# Substitutions in an antibody Fv against a bacterial methyltransferase

The starting design is an antibody Fv modelled against helices and strands of 3-demethylubiquinone-9 3-methyltransferase from Bacillaceae.

Target sequence: MITSVNPYIVTNGNGQEAVKFYVDALNAELVSIQTFGEMPEDPNHPIPADAKDRVMNAQFKTGDTLMMLSDTFPGMPYTLGSQLSIAIHIDSADSAKDVFEKLSAGGNVTMPLQETFWSPAYGQVKDKYGVEWQVSAVKENE

Starting design: VH: QVQLQQSGAELVRPGTSVKISCKASGYTFIKRNMGWVKQRPGHGLEWIGDISPEYGAINYNEKFKGKATLTADTSSSTAYMQLSSLTSEDSAVYFCATTRPHIQYWGQGTTLTVSS VL: DIQMTQSSSSFSVSLGDRTTITCKASEDIYNRVAWFQQKPGNAPRLLISGASTLKTGVPSRFSGSGSGKDYTLSITSLQTEDVATYYCQQYFLLIFTFGGGTKLEIK

A model of the two together, with the target as the first chain:
């Protein structure tokens, strides 16, 4: 049986900065982070110097959700997509504003944070790493 | 009410090992990390590391890698820290504490004396 | 590792005075700062988290502020029970670190 499904973010060499960005923006707890340079070196296949600081795997938790992140290896194809986004549900409009502003830093707001019929604060943003978010405050008394 | 009850003071010889326990109550044990802090006079508070019972992650301060070993037993809601190859520099008070995002609740401390 | 520096190891202060204790991080920590009070023979006690959030049961004469790398604990109207050592701690990433501590003493 499937035990979980989790967001897995792929970055293209700036993964350590991206982890710091998401820990702050999502008020997340960093669980673990490993770089390629922390792996045992294979003398037949040495890790290039420009790959050693790249994130092999990072895990961080926001609310009850574990999220993961890794960098591509140098030279691998990397293309940003748009058909998938991550939905965030937040317990207040004030907290939703804070999260939305932080995710928007260096990114592109596709729908400004605003009141809708289902949420007192809802918005859409593509962050500076190309990840698309839907931020939604939970409606009180419903 | 959250309570962290640590094992009693230890007087040990150099070169031996010791295992300090921290029994937790008043919260869901697997949902919080358990951290460990060293305090010697003149050295303030030093973070040793923590263990996540939920995810199995163990994060050590580099200074304590190879010195400290952190484990947890979820069935007894008890965390453990083993200190190996003891020297006089390991003489200190050791605290367990709930952590992540920050340290919130502290154990009472366990005094370790390493004496020749 | 992120270093936390408390520039003063001790202050001598008068009862009723306002006192500030500063803490500087070696890099941005995004307000992930906690302040602890410790009296001799006791475990530390959490006063403030998130740079400025006062823990329930802590007197309102304690406050925290700061951003980026620079953080401050303030005590207004110092009382005798406030004589203690105060530590800042960063909790931004995997490895936490403490400041060296600041001991408050009565003049």
């Amino acid at each position: 049986m499937i035990t979980s499904v989790n967001p897995y973010i792929v970055t293209n060499g700036n993964g350590q900065e991206a982890v710091k960005f998401y820990v702050d923006a999502l008020n997340a707890e960093l669980v673990s982070i490993q770089t390629f340079g922390e792996m045992p070196e294979d003398p037949n296949h040495p890790i290039p110097a420009d790959a050693k600081d790249r994130v092999m795997n990072a895990q961080f938790k926001t609310g009850d959700t574990l999220m993961m992140l890794s960098d591509t290896f140098p030279g691998m194809p990397y293309t940003l997509g748009s058909q998938l986004s991550i939905a965030i549900h937040i317990d207040s409009a004030d907290s939703a504003k804070d999260v939305f502003e932080k995710l928007s830093a260096g990114g592109n707001v596709t729908m400004p944070l605003q009141e809708t019929f289902w949420s007192p604060a809802y918005g859409q943003v593509k962050d500076k790493y190309g990840v698309e978010w839907q931020v939604s405050a939970v409606k009180e008394n419903e | 009410q959250v309570q962290l009850q640590q094992s009693g003071a230890e007087l040990v010889r150099p070169g031996t090992s010791v295992k300090i326990s921290c029994k937790a109550s008043g919260y869901t044990f697997i949902k919080r990390n358990m951290g460990w802090v060293k305090q010697r006079p003149g050295h303030g508070l030093e973070w040793i590391g923590d263990i996540s019972p939920e995810y199995g992650a163990i994060n050590y301060n580099e200074k304590f890698k190879g010195k400290a070993t952190l484990t947890a037993d979820t069935s007894s809601s008890t965390a453990y820290m083993q200190l190996s190859s003891l020297t006089s520099e390991d003489s200190a008070v050791y605290f367990c504490a709930t952590t992540r995002p920050h340290i919130q609740y502290w154990g009472q401390g366990t005094t370790l004396t390493v004496s020749s | 590792d992120i270093q936390m520096t408390q520039s003063s190891s001790s202050f001598s202060v008068s009862l009723g005075d306002r006192t500030t204790i500063t803490c500087k991080a070696s890099e941005d920590i995004y307000n992930r700062v906690a302040w602890f009070q410790q009296k001799p023979g006791n475990a530390p006690r959490l006063l403030i988290s998130g740079a400025s959030t006062l823990k329930t049961g802590v007197p309102s004469r304690f406050s925290g502020s700061g951003s980026g790398k620079d953080y401050t604990l303030s005590i207004t109207s110092l009382q005798t029970e406030d004589v203690a050592t105060y530590y800042c701690q960063q909790y931004f990433l995997l490895i936490f670190t403490f400041g060296g501590g600041t001991k408050l003493e009565i003049k």

Binder residues are marked heavy or light and numbered sequentially along each chain. Light Glu27 and Arg32 form salt bridges with target Lys20 and Asp24, while light Phe92, Leu93 and Leu94 cover a patch running from that helix onto a strand. Heavy Glu54, Tyr55 and Asn59 sit around target Val31 and Lys61.

Every structure here, like every gain, loss or tie, is a computational estimate rather than a measurement. Each variant is compared with the parent sequence, the best design up to that point.

## Light Phe92Gly

Q: With light Phe92Gly, does the binder become less sticky?

A: Yes, it is predicted to be far less sticky. The ring rests against target Lys20 and Val23, and without it no reliable pose emerges. Glycine probably leaves that patch uncovered.

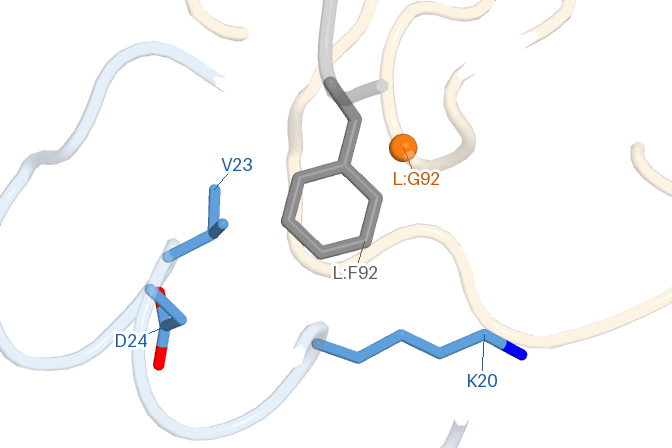
Light Phe92Gly, with the old side chain gray, the new residue orange, and target Lys20, Val23 and Asp24 blue. Only one of the repeated predictions is pictured each time, with dashes for its possible hydrogen bonds; the text goes by what most predictions agree on, which may be fewer bonds.

## Light Tyr30Ser + light Leu94Phe

Q: How does binding shift, if at all, with light Tyr30Ser + light Leu94Phe?

A: Predicted binding shifts sharply downward. In the parent, the tyrosine lies against target Asp24 and the leucine spans target Leu30 through Ile33. The variant cannot be placed with confidence, and either substitution could be responsible.

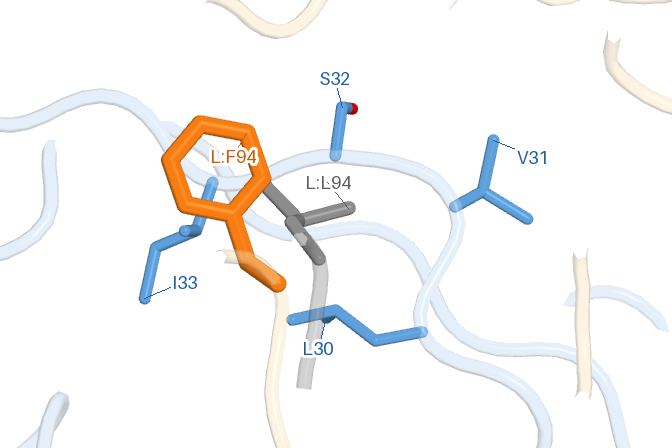
Light Leu94Phe beside target Leu30, Val31, Ser32 and Ile33.

## Light Glu27Val

Q: Does light Glu27Val improve binding?

A: No, it makes predicted binding much worse. Valine cannot reproduce glutamate's salt bridge with target Lys20, which may explain why the pose becomes uncertain.

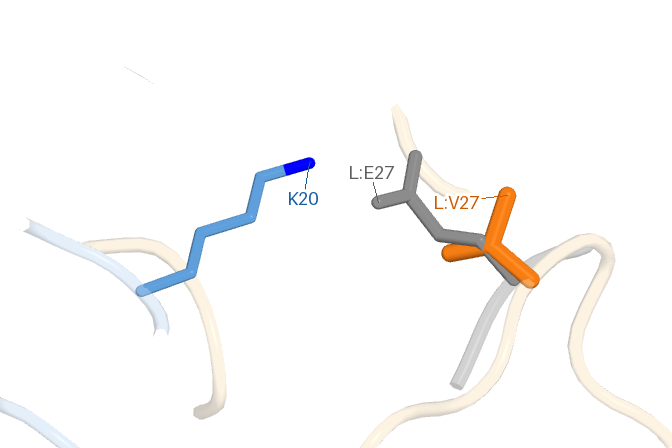
Light Glu27Val near target Lys20, with the variant laid onto the parent's pose.

## Heavy Asn59Arg

Q: Is heavy Asn59Arg likely to make the binder stickier?

A: No, it is expected to be far less sticky. Asparagine hydrogen-bonds to the backbone of target Val31, whereas the variant has no dependable pose. Arginine may be too long for such a close approach.

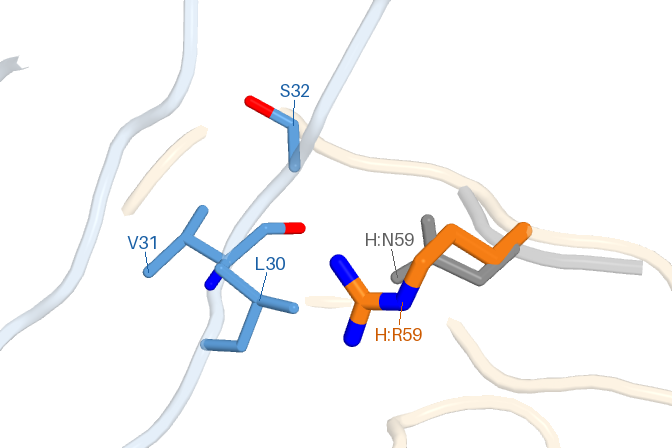
Heavy Asn59Arg laid onto the parent's pose, beside target Leu30, Val31 and Ser32.

## Light Leu93Gly

Q: Does light Leu93Gly leave the binder less sticky?

A: No, it is predicted to become stickier, and this variant becomes the parent sequence. Leucine presses against target Lys20 and Leu30, while glycine only grazes Leu30. The contacts do not explain the gain, though glycine might let the loop settle more comfortably.

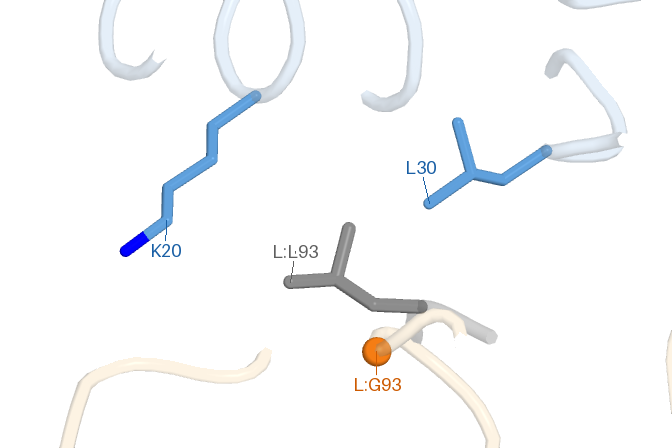
Light Leu93Gly beside target Lys20 and Leu30.

## Light Arg32Lys

Q: Which way, if any, does binding move with light Arg32Lys?

A: Computed binding moves downward. Lysine keeps the hydrogen bond to target Asn27, touches Val23 and avoids arginine's closeness to the positive Lys102. However, it loses the salt bridge to target Asp24, which apparently matters more.

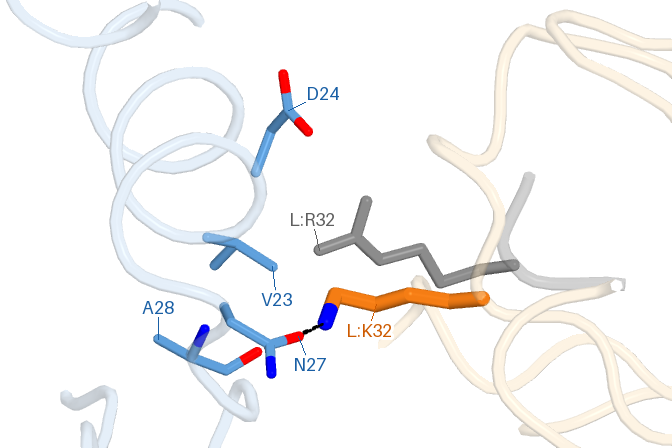
Light Arg32Lys among target Val23, Asp24, Asn27 and Ala28.

## Heavy Ser52Ala

Q: Does heavy Ser52Ala strengthen binding?

A: No, modelled binding is much worse, with no trustworthy pose. The serine makes no steady contact with the target, so direct contacts cannot account for the loss.

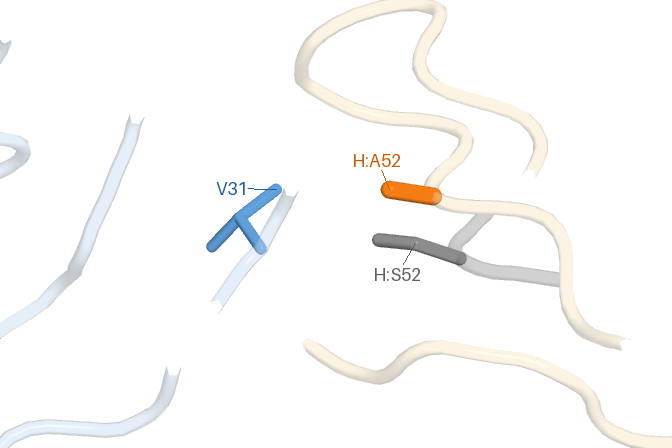
Heavy Ser52Ala near target Val31.

## Heavy Ser52Ala + light Phe96Lys

Q: Is heavy Ser52Ala + light Phe96Lys likely to give a stickier binder?

A: Yes, it is predicted to be far stickier, and both substitutions enter the parent sequence. Neither old residue steadily contacts the target. Now the lysine lies against target Glu29 and forms a salt bridge with it, while the alanine brushes target Val31.

Elsewhere, heavy Lys31 gains contacts with target Lys61 and Asp64, heavy Asn33 meets target Glu29, and heavy Tyr55 leaves target Val31. Since the alanine alone does poorly, the lysine makes the difference, probably by giving Glu29 an opposite charge. Whether alanine helps alongside it is unknown.

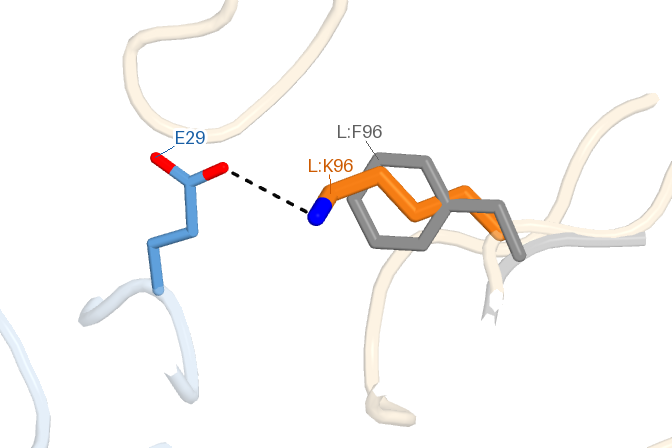
Light Phe96Lys at target Glu29, with the old binder laid onto the new pose.

## Light Leu94Phe

Q: With light Leu94Phe alone, does the binder lose stickiness?

A: Yes, the predicted loss is large. Leucine covers target Leu30, Val31 and Ser32, while phenylalanine trades Val31 for Ile33. The bulkier, rigid ring seems to fit this strand less well.

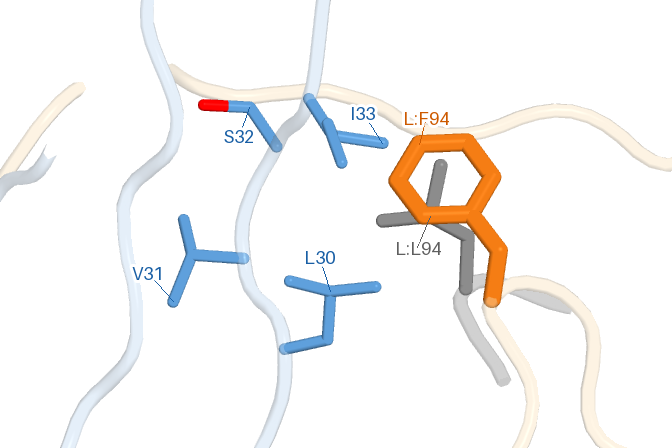
Light Leu94Phe against target Leu30 through Ile33.

## Heavy Thr99Ser

Q: How does binding respond, if at all, to heavy Thr99Ser?

A: It is predicted to fall. Both side chains hydrogen-bond to target Glu29, but in the variant heavy Asp50 brings a like charge near that glutamate, and heavy Arg100 loses contact with target Gly63. Threonine's methyl group may help organize its surroundings.

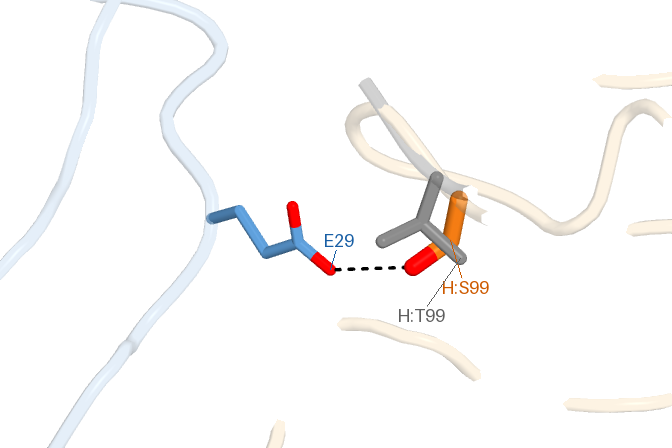
Heavy Thr99Ser beside target Glu29.

## Heavy Lys31Ala

Q: Does heavy Lys31Ala improve binding?

A: No, computed binding is worse. The backbone hydrogen bond to target Lys61 survives, but contact with target Asp64 goes. Target Glu29 also loses packing from heavy Asn33 and has the negative heavy Asp50 nearby, so the cost may be partly indirect.

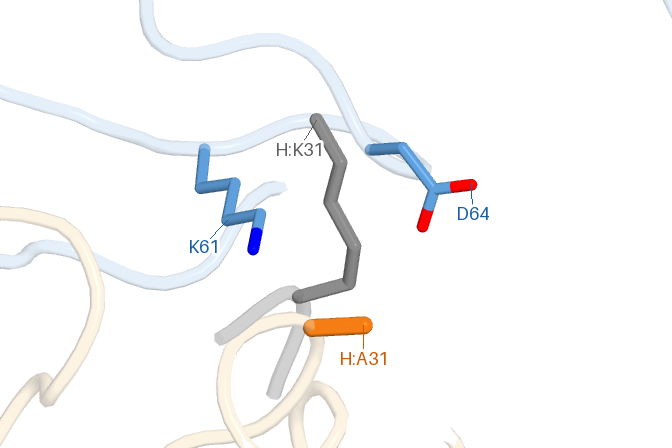
Heavy Lys31Ala near target Lys61 and Asp64.

## Heavy Asn33Arg + heavy Tyr55Ile

Q: Should we expect a stickier binder from heavy Asn33Arg + heavy Tyr55Ile?

A: No, the prediction is a less sticky one. Arginine replaces asparagine's hydrogen bond to target Glu29 with a salt bridge and also reaches Val31. Isoleucine keeps tyrosine's contact with target Leu66 but loses Lys61. The effects cannot be separated, but an added salt bridge evidently guarantees no gain.

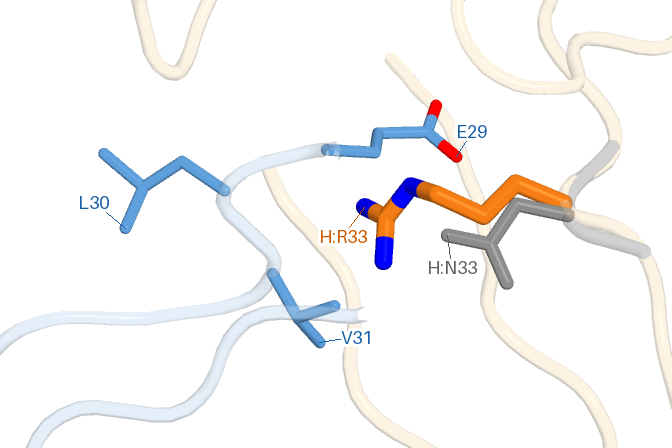
Heavy Asn33Arg beside target Glu29, Leu30 and Val31.

## Heavy Ala57Ile + light Tyr30His

Q: With heavy Ala57Ile + light Tyr30His, is the binder less sticky?

A: No, it is predicted to be about equally sticky, and the parent sequence stays. Isoleucine rests on target Val31, which alanine only skims. Histidine keeps tyrosine's packing against target Asp24 and adds a hydrogen bond. Heavy Glu54 loses its salt bridge to target Lys61, perhaps offsetting these gains.

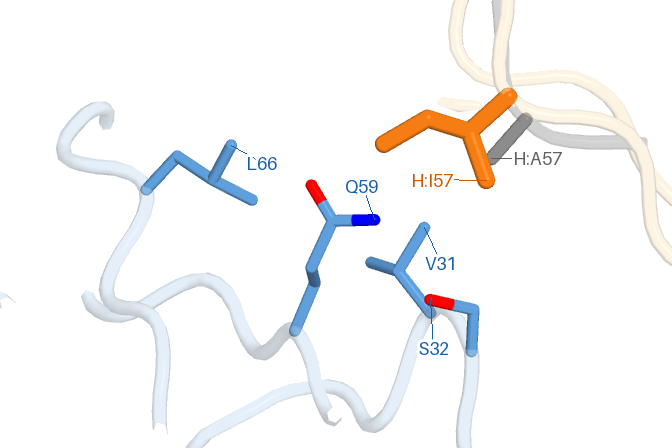
Heavy Ala57Ile among target Val31, Ser32, Gln59 and Leu66.

## Heavy Asn33Leu + heavy Asn59Val

Q: What shift in binding, if any, comes with heavy Asn33Leu + heavy Asn59Val?

A: Predicted binding drops steeply, and no convincing pose remains. The asparagines hydrogen-bond to target Glu29 and the Val31 backbone, respectively. Nonpolar side chains cannot do so, a plausible cause at either position.

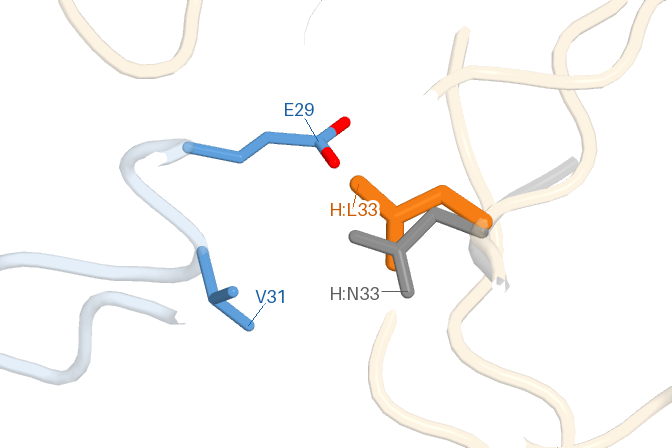
Heavy Asn33Leu laid onto the parent's pose, near target Glu29 and Val31.

## Light Arg32Pro

Q: Does light Arg32Pro make binding better?

A: No, modelled binding is far worse. Arginine holds target Asp24 and Asn27 through packing, hydrogen bonds and the Asp24 salt bridge. Proline makes no lasting contact and may also distort the loop. The bridge from heavy Glu54 to target Lys61 disappears too.

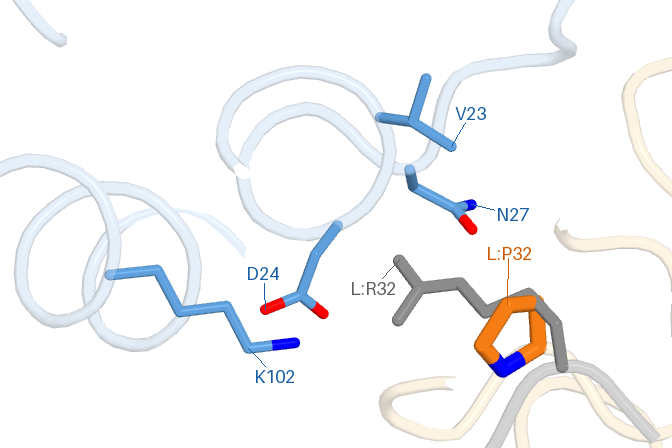
Light Arg32Pro near target Val23, Asp24, Asn27 and Lys102.

## Heavy Pro101Thr + light Lys96Glu

Q: Is heavy Pro101Thr + light Lys96Glu likely to add stickiness?

A: No, the binder is expected to be much less sticky. Both original residues lie against target Glu29. Threonine only grazes it and target Asn27, while glutamate loses the salt bridge and all steady contact. Heavy Asn33 and Thr99 also lose contacts with Glu29, as does heavy Lys31 with target Asp64. Charge repulsion is a reasonable suspect, though neither substitution is tested alone.

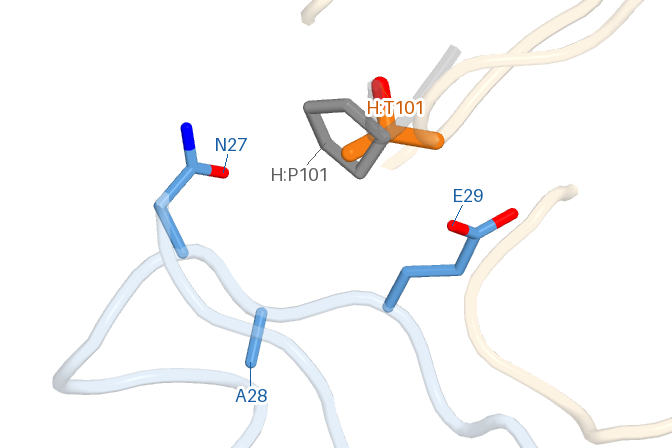
Heavy Pro101Thr beside target Asn27, Ala28 and Glu29.

## Heavy Arg100Tyr

Q: Does heavy Arg100Tyr improve binding?

A: No, it is predicted to be roughly neutral and is not carried forward. Tyrosine still lies against target Gly63 and replaces the salt bridge to Asp64 with a hydrogen bond. That appears sufficient, even though heavy Glu54 loses its bridge to target Lys61.

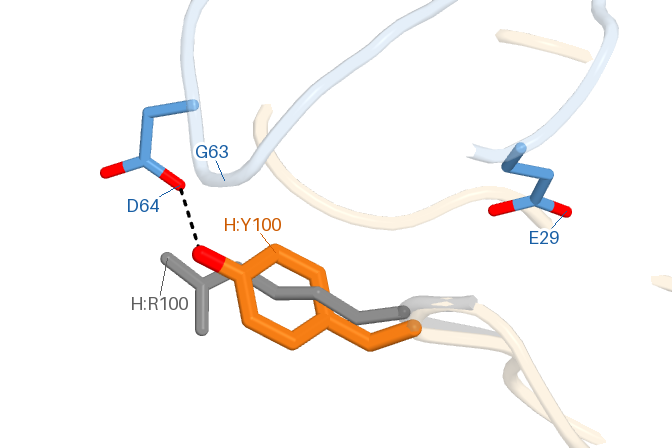
Heavy Arg100Tyr near target Glu29, Gly63 and Asp64.

## What this target wants from a binder

The best design carries light Leu93Gly + heavy Ser52Ala + light Phe96Lys. It is predicted to bind far better than the start, with a confidently modelled interface.

Final design: VH: QVQLQQSGAELVRPGTSVKISCKASGYTFIKRNMGWVKQRPGHGLEWIGDIAPEYGAINYNEKFKGKATLTADTSSSTAYMQLSSLTSEDSAVYFCATTRPHIQYWGQGTTLTVSS VL: DIQMTQSSSSFSVSLGDRTTITCKASEDIYNRVAWFQQKPGNAPRLLISGASTLKTGVPSRFSGSGSGKDYTLSITSLQTEDVATYYCQQYFGLIKTFGGGTKLEIK

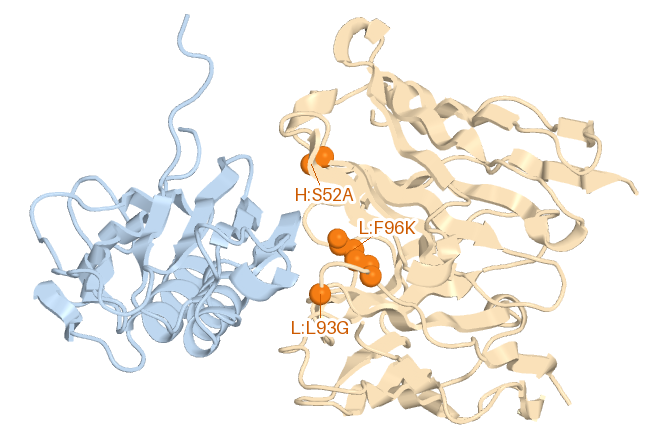
The final complex, with the target pale blue, the binder pale orange and side chains that differ from the start as orange spheres.

The predictions favor surrounding target Glu29 with a positive lysine at light 96, hydrogen bonds from heavy Asn33 and Thr99, and packing from heavy Pro101. On the helix, they favor arginine at light 32 for target Asp24 and nearby Asn27, and an aromatic ring at light 92 over target Lys20 and Val23. Beside that ring, glycine does better than leucine at light 93.

Along the strand around target Val31, they favor leucine at light 94 and a short hydrogen-bonding asparagine at heavy 59. Near target Lys61 and Asp64, heavy Lys31 and Tyr55 supply packing, while heavy 100 accepts arginine or tyrosine.

The predictions argue against negative charge near target Glu29, a bulky ring at light 94 and nonpolar replacements for both interface asparagines together. They also counsel keeping light Glu27, although its starting salt bridge is not among the final contacts.